Side-chain swaps in a minibinder against a Vibrio porin

This site on a Vibrio porin posed a problem of mixed chemistry. Its strands presented a broad patch of methionine, leucine, proline and other nonpolar side chains, right beside an arginine and several acidic residues. A binder had to cover the greasy surface while accommodating charged groups and backbone atoms that would otherwise hydrogen-bond to water.

Target sequence: MKNKILPILAGIVLTASCAQASEWESFINSDDVYIKFGGWSKHVTESFDKYEYNESHNGIGLEWTFFKSENKKHNLSLGYFHMKDSFDMDNKQGGIIYTYKPDTGYYILDNINYNLALMVMERGWIHRSKPYYNNYYFTTEVDPVALPYLTYNITDYLNVDIMYIPQFDEAMPKSTFFIRGGFKLNKINDWL

Starting binder, 64 residues long: GDKPDEELTPEEVLAQHRRRRAARHRRAAELIEKIAASLDNGKEFAKNLHLYTIATLQWYHDFF

Modelled complex:
Amino acid sequence: MKNKILPILAGIVLTASCAQASEWESFINSDDVYIKFGGWSKHVTESFDKYEYNESHNGIGLEWTFFKSENKKHNLSLGYFHMKDSFDMDNKQGGIIYTYKPDTGYYILDNINYNLALMVMERGWIHRSKPYYNNYYFTTEVDPVALPYLTYNITDYLNVDIMYIPQFDEAMPKSTFFIRGGFKLNKINDWL
Amino acid sequence: GDKPDEELTPEEVLAQHRRRRAARHRRAAELIEKIAASLDNGKEFAKNLHLYTIATLQWYHDFF
């Protein structure tokens, strides 16, 4: 594990150094990069669950579209997002995002994008037993997840992702809505 | 339906969690294989992708 890592790291640094000036300028001026930010949720609980979830996730992330089909209806992107979850524990997710972009001719419909993200997620778990409801502890785990969600393009540089997670367990919140913002990186350059 | 069937110690709760997580990872791996095997059949591909999404998303609702 150890001795192969140093040559690989040296190769990455040398490659990045050689290409950094022109590749960086292309990246920051591209229409294909969004900064994702925030994260706000609502846990729809009407049952006996009185737990006070963290609903302001304070996240930051990046989305880079690296493939667009010729008919412009299909995108593939790399995404990363880091936030605090509902239990105020670290959540880090990264993976590949498929996006379908309808071309119906109707303005509102053509600004709704349909996404499926295939992610690997580092997340926290809270463990407790029934007789010890206030006696719990935490583990950190890495798990796969597929996240279906919608994006609405408010402008050509500002969007919102809308996620819905249905209730799978009667002991937990019935449903969760989550939104986060997205801002096109090259728009920041326009303001400078 | 999974519940704490009895009054488990914290160590026993953790052991149960790890067994259930391992089973979920095996199921996710099985569904990835089915997705890969169904790339040429759109109906089966969509079904397998849906099952994979449900199987993996269940763990996420507690922490989002």

All structures and changes in binding described here came from prediction, not experiment. Each step was made on the best design so far, called the parent, and compared with it.

Step 1. The binder swaps R24E and L49K together made the modelled interaction far weaker. R24, in helix 1, had only grazed target W125, whereas L49, in helix 2, had rested against target L116. The variant could not be placed reliably. Putting a charge against leucine was a plausible cause, but the two swaps were not tested separately, and neither was kept.

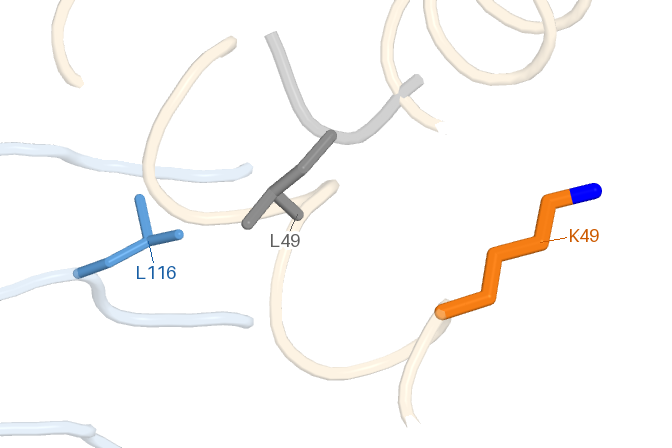
L49K near target L116, with the variant overlaid on the parent's pose (old side chain gray, new one orange, target residues blue). Dashes in these pictures mark polar contacts in a single prediction; a bond that most other predictions lack is treated as absent in the text.

Step 2. With H17W in helix 1, the modelled interaction became much weaker. The histidine had lain against target W125 and H127 and hydrogen-bonded to E141. No dependable binding geometry emerged with tryptophan, perhaps because its larger ring could not fit there and still reach the carboxylate. The parent stayed.

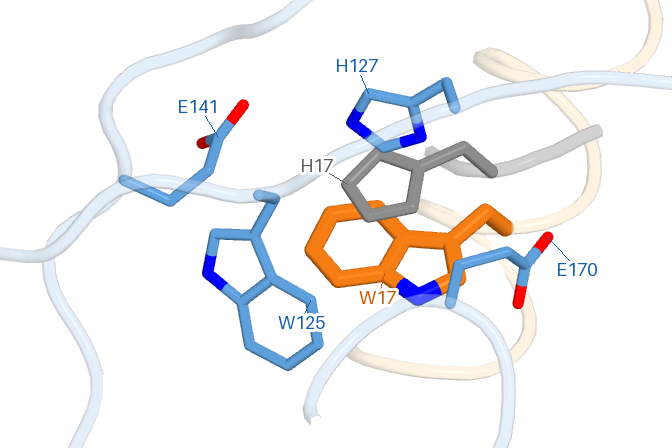
H17W with target W125, H127, E141 and E170.

Step 3. Y60H, at the end of helix 2, strengthened the modelled interaction. Tyrosine had touched the nonpolar target residues M121, V145, L147 and I165. Histidine kept M121 and V145, met R123 and D143, and formed hydrogen bonds to R123 and the P144 backbone. A compact polar ring apparently suited this boundary between greasy and charged surface. This variant became the parent.

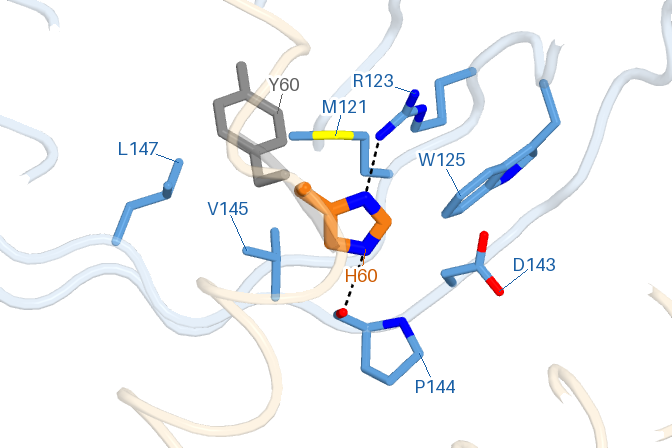
Y60H among target M121, R123, D143, P144, V145 and L147.

Step 4. F64Y, at the binder's C-terminus, left the modelled interaction about the same. Both rings nestled among target M83, M163, I165 and F178. Tyrosine added contact with L147 and a hydrogen bond to Q93, but its backbone bond to target S86 went, as did binder H60's bond to P144. The gains and losses may have cancelled, and F64 was retained.

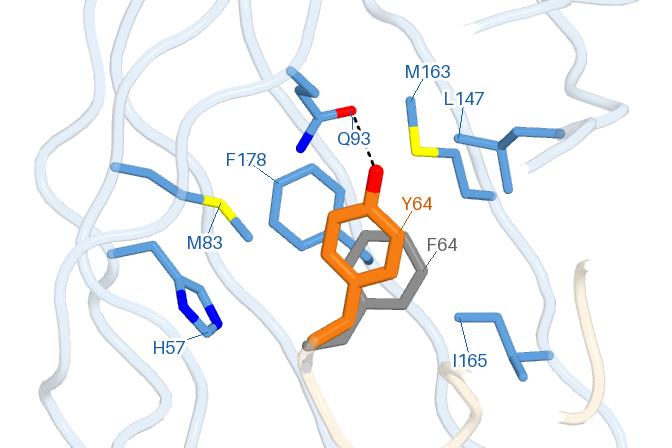
F64Y with target M83, Q93, L147, M163, I165 and F178.

Step 5. After Q58V in helix 2, the modelled interaction was far weaker. Glutamine had leaned on target F168, and the valine variant had no trustworthy placement. Although valine is more hydrophobic, it is shorter and branches at the beta carbon, so it may have fitted the helix or the neighbouring ring poorly. Q58 stayed.

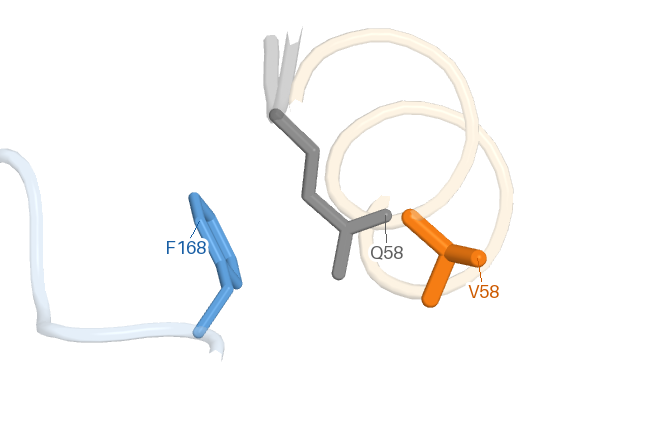
Q58V beside target F168, with the variant superimposed on the parent's pose.

Step 6. T56F, also in helix 2, weakened the modelled interaction sharply. Threonine had sat against target P144 and V145 while hydrogen-bonding to the A146 backbone. The variant gave no credible complex and was dropped. Phenylalanine has no hydroxyl and was probably too bulky where the helix ran so close to the strand.

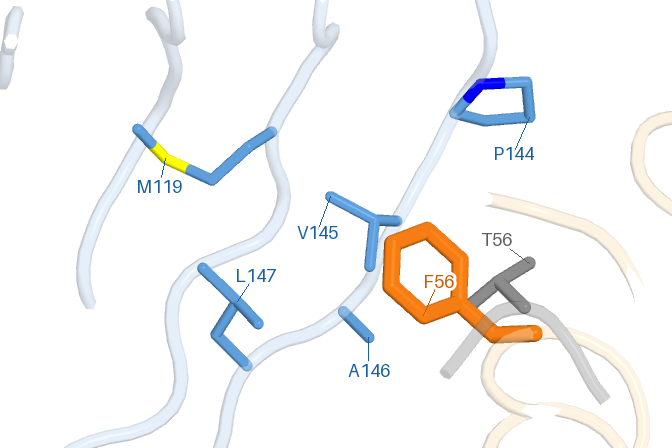
T56F overlaid on the parent's pose, near target P144, V145 and A146.

Step 7. F63A, in the binder's tail, gave a stronger modelled interaction. In the parent, phenylalanine had contacted target M121 and L147. Alanine kept M121 and the main-chain hydrogen bond with S86. Elsewhere, binder L57 gained target P148 and binder H60 gained W125, though H60 lost its bond to P144. Removing the ring may have let its neighbours settle better. A63 was carried forward with H60.

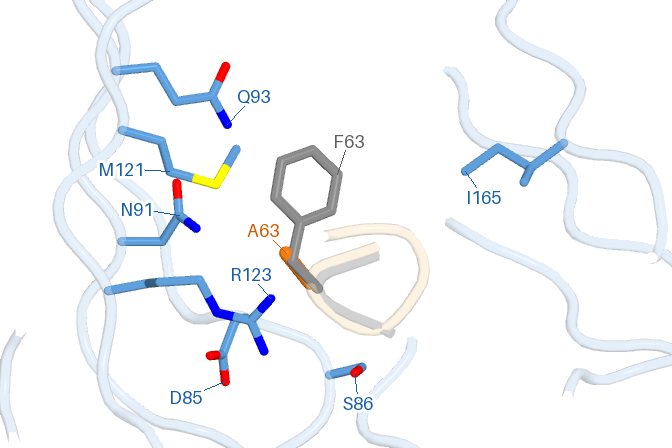
F63A with target D85, S86, M121 and R123.

Step 8. R21H in helix 1 made no appreciable difference to the modelled interaction. Arginine had formed salt bridges with target E141 and D143 and a hydrogen bond to the V142 backbone. Histidine still touched E141 and hydrogen-bonded to D143. The salt bridges were seemingly worth less than they looked, as often happens when water competes for the charges. The parent was unchanged.

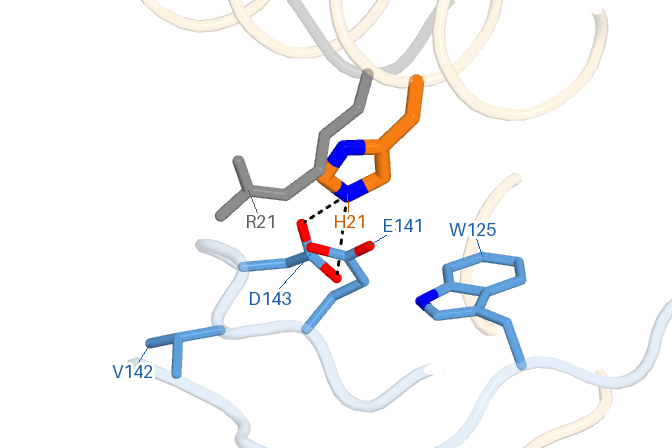
R21H near target W125, E141, V142 and D143.

Step 9. Combining A63L and F64S in the tail left the modelled interaction much weaker. Leucine kept target M121 and added I165. Serine touched H57 and F178 but gave up the ring's contacts with target M83, M121, L147, M163 and I165. Vacating that hydrophobic cluster was a likely cost, though renewed bulk at binder position 63 could also have contributed. Both swaps were discarded.

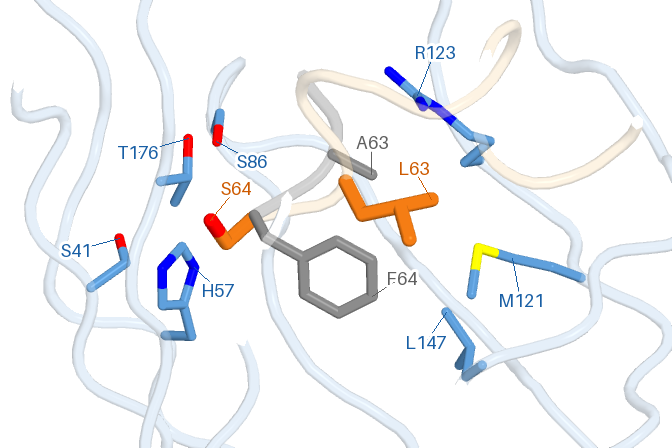
A63L and F64S with target H57, S86, M121 and L147.

Step 10. The tail swap D62G made the modelled interaction weaker. Aspartate had paired with target R123 in a salt bridge and rested on F87. Glycine kept only a backbone hydrogen bond with S86, and binder H60 lost its packing against R123 and W125. New contacts between binder H61 and target Y53 apparently could not offset the missing side chain and a more flexible tail, so D62 stayed.

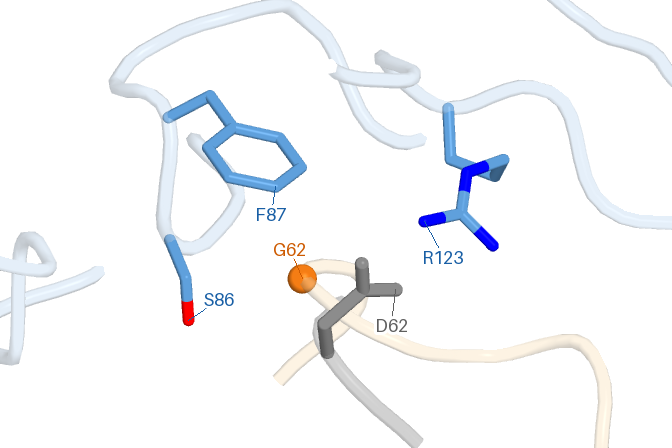
D62G beside target S86, F87 and R123.

Step 11. With L57Y in helix 2, the modelled interaction held roughly level. Tyrosine preserved leucine's contacts with target P148, I165 and F168, adding L147 and a hydrogen bond to the Y164 backbone. However, binder A63 lost its main-chain bond with target S86. There seemed to be room for a ring but no net benefit, and leucine was kept.

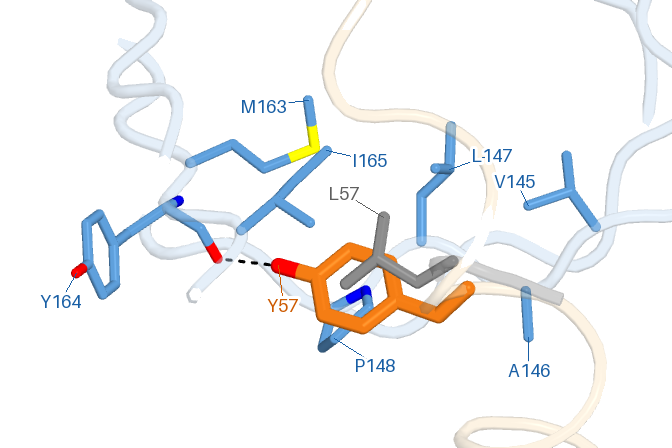
L57Y among target L147, P148, Y164 and I165.

Step 12. Pairing T9E with R21H left the modelled interaction essentially unchanged. Binder position 9, in the loop before helix 1, only brushed target S129 as threonine, and glutamate merely skimmed S129 and K130. H21 again traded the salt bridges for a hydrogen bond to target D143. Binder L8 gained a main-chain bond with K130, to no evident advantage. Neither swap was adopted.

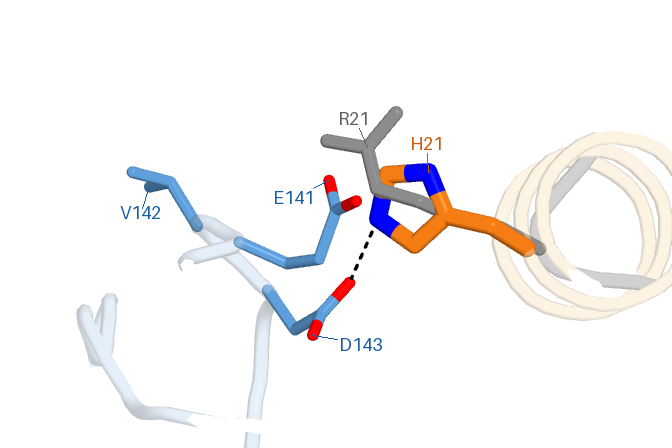
R21H with target E141, V142 and D143.

Step 13. H60R produced a far weaker modelled interaction. Histidine had been tucked among target M121, R123, W125, D143 and V145, whereas arginine lay against F168 in a shifted complex. Binder L49, Y52 and T53 lost their respective contacts with L116, A146 and P148. A long cation was probably a poor match for a snug site containing target R123. H60 remained.

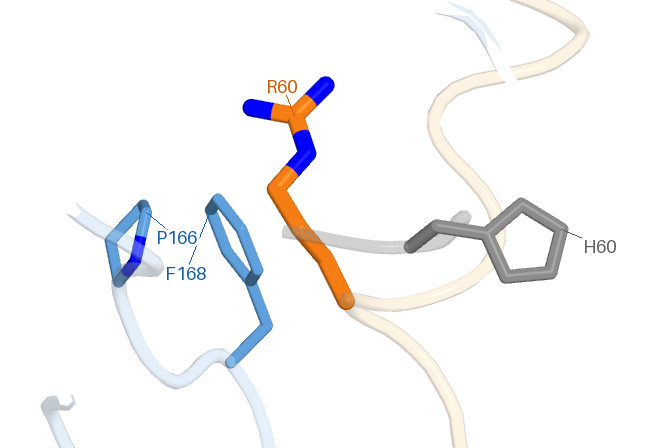
H60R near target P166 and F168, with the parent overlaid on the new pose.

Step 14. H61Q, just past helix 2, had little effect on the modelled interaction. Histidine had contacted target M172, while glutamine made only glancing contact with it and its neighbours. That packing therefore appeared to contribute little, and the parent stood.

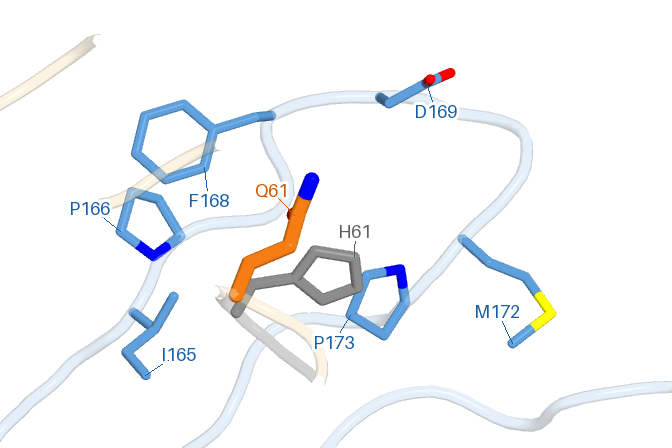
H61Q with target I165, F168, M172 and P173.

Step 15. After L14F in helix 1, the modelled interaction was about as strong as before. Leucine had touched target H127, whereas phenylalanine lay against Y137 and hydrogen-bonded to it through the binder backbone. Meanwhile, binder H17 lost target W125 and binder R21 lost its salt bridge to D143. This looked like an even trade, and L14 was kept.

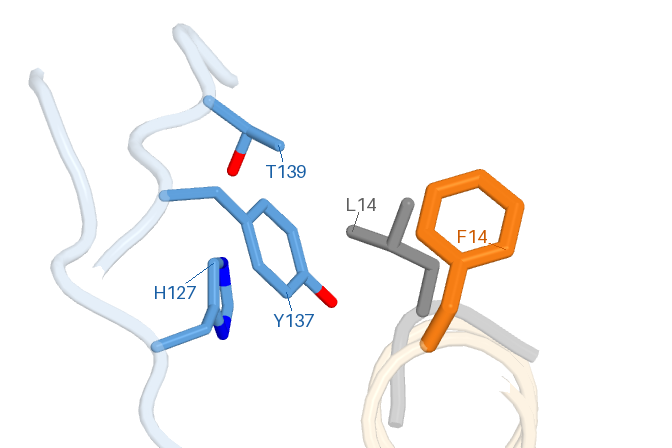
L14F beside target H127, Y137 and T139.

Step 16. E6S, in the binder's N-terminal loop, made the modelled interaction neither clearly stronger nor weaker. Glutamate had hovered at the edge of target K130 and P131, and serine scarcely reached K130. There was presumably little to lose at so loose a contact. The swap was not kept.

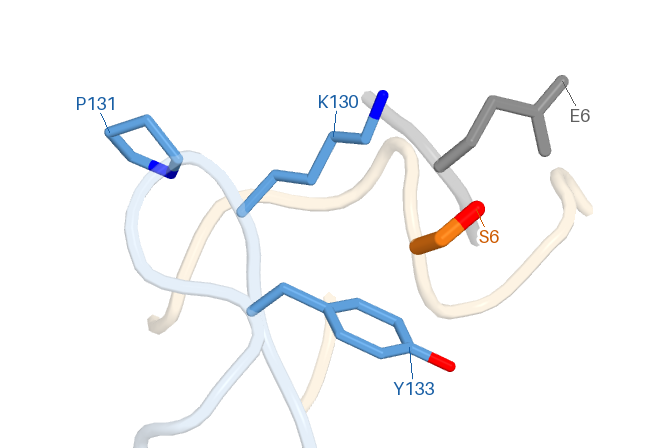
E6S near target K130, P131 and Y133.

Step 17. R21E and R24Q together, both in helix 1, made the modelled interaction stronger. R21 had formed salt bridges with target E141 and D143, and in this parent R24 had also paired with D143. E21 now sat against those same acids despite its like charge, and Q24 had no lasting contact. Elsewhere, binder R18 gained a salt bridge to target E141, binder H25 bonded to the V142 backbone, and binder Y52 reached L118. That rearrangement may have helped, but the contacts did not fully explain the gain, and neither swap could be credited alone. Both entered the parent.

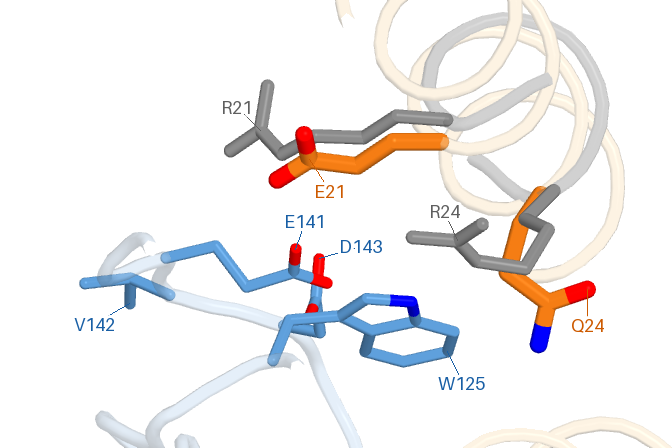
R21E and R24Q with target W125, E141, V142 and D143.

Step 18. Q58I greatly weakened the modelled interaction. Glutamine had lain against target F168 and M172, and the isoleucine variant could not be positioned with any certainty. The echo of Q58V suggested that this helical position disliked beta-branching or needed glutamine's polar tip. The swap was rejected.

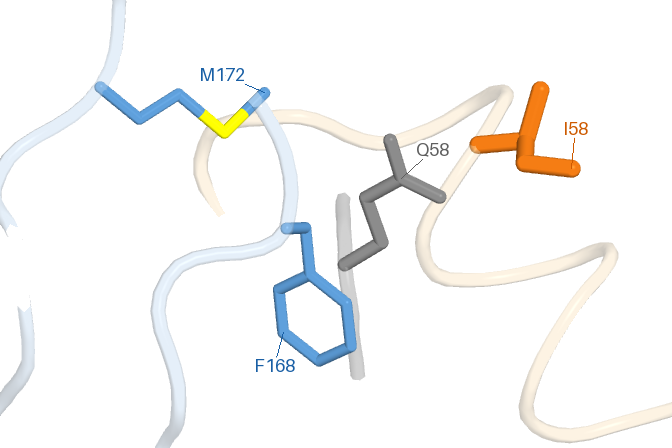
Q58I superimposed on the parent's pose, beside target F168 and M172.

The best design carried R21E, R24Q, Y60H and F63A. Its modelled interaction was far stronger than that of the starting binder, and its interface was predicted with confidence.

Best sequence: GDKPDEELTPEEVLAQHRRREAAQHRRAAELIEKIAASLDNGKEFAKNLHLYTIATLQWHHDAF

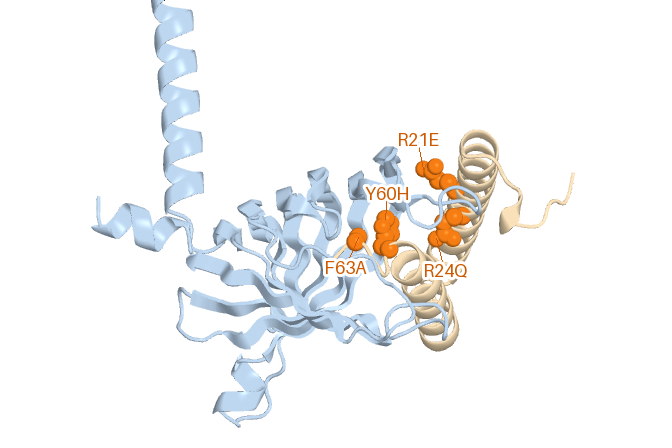
The whole final complex, with the target pale blue, the binder pale orange and side chains that differ from the start as orange spheres.

Overall, the predictions favored a binder that covered the nonpolar strands with helix 2 and its tail. That meant a small hydrogen-bonding residue at binder position 56, leucine or tyrosine at 57, glutamine at 58, an aromatic ring at 64 and probably a hydrophobic residue at 49. Around target R123, they favored histidine at binder position 60, aspartate at 62 and a small alanine at 63.

On helix 1, the predictions favored keeping H17 against target W125, H127 and E141. They preferred E21 with Q24 to the original arginines, with binder R18 supplying a salt bridge instead. The swaps tried at 6, 9, 14 and 61 mattered little. The predicted liabilities were large rings at 17 or 56, beta-branched hydrophobes at 58, arginine at 60 and glycine at 62. Lysine at 49 and serine at 64 were also suspect, although each was seen only alongside another swap.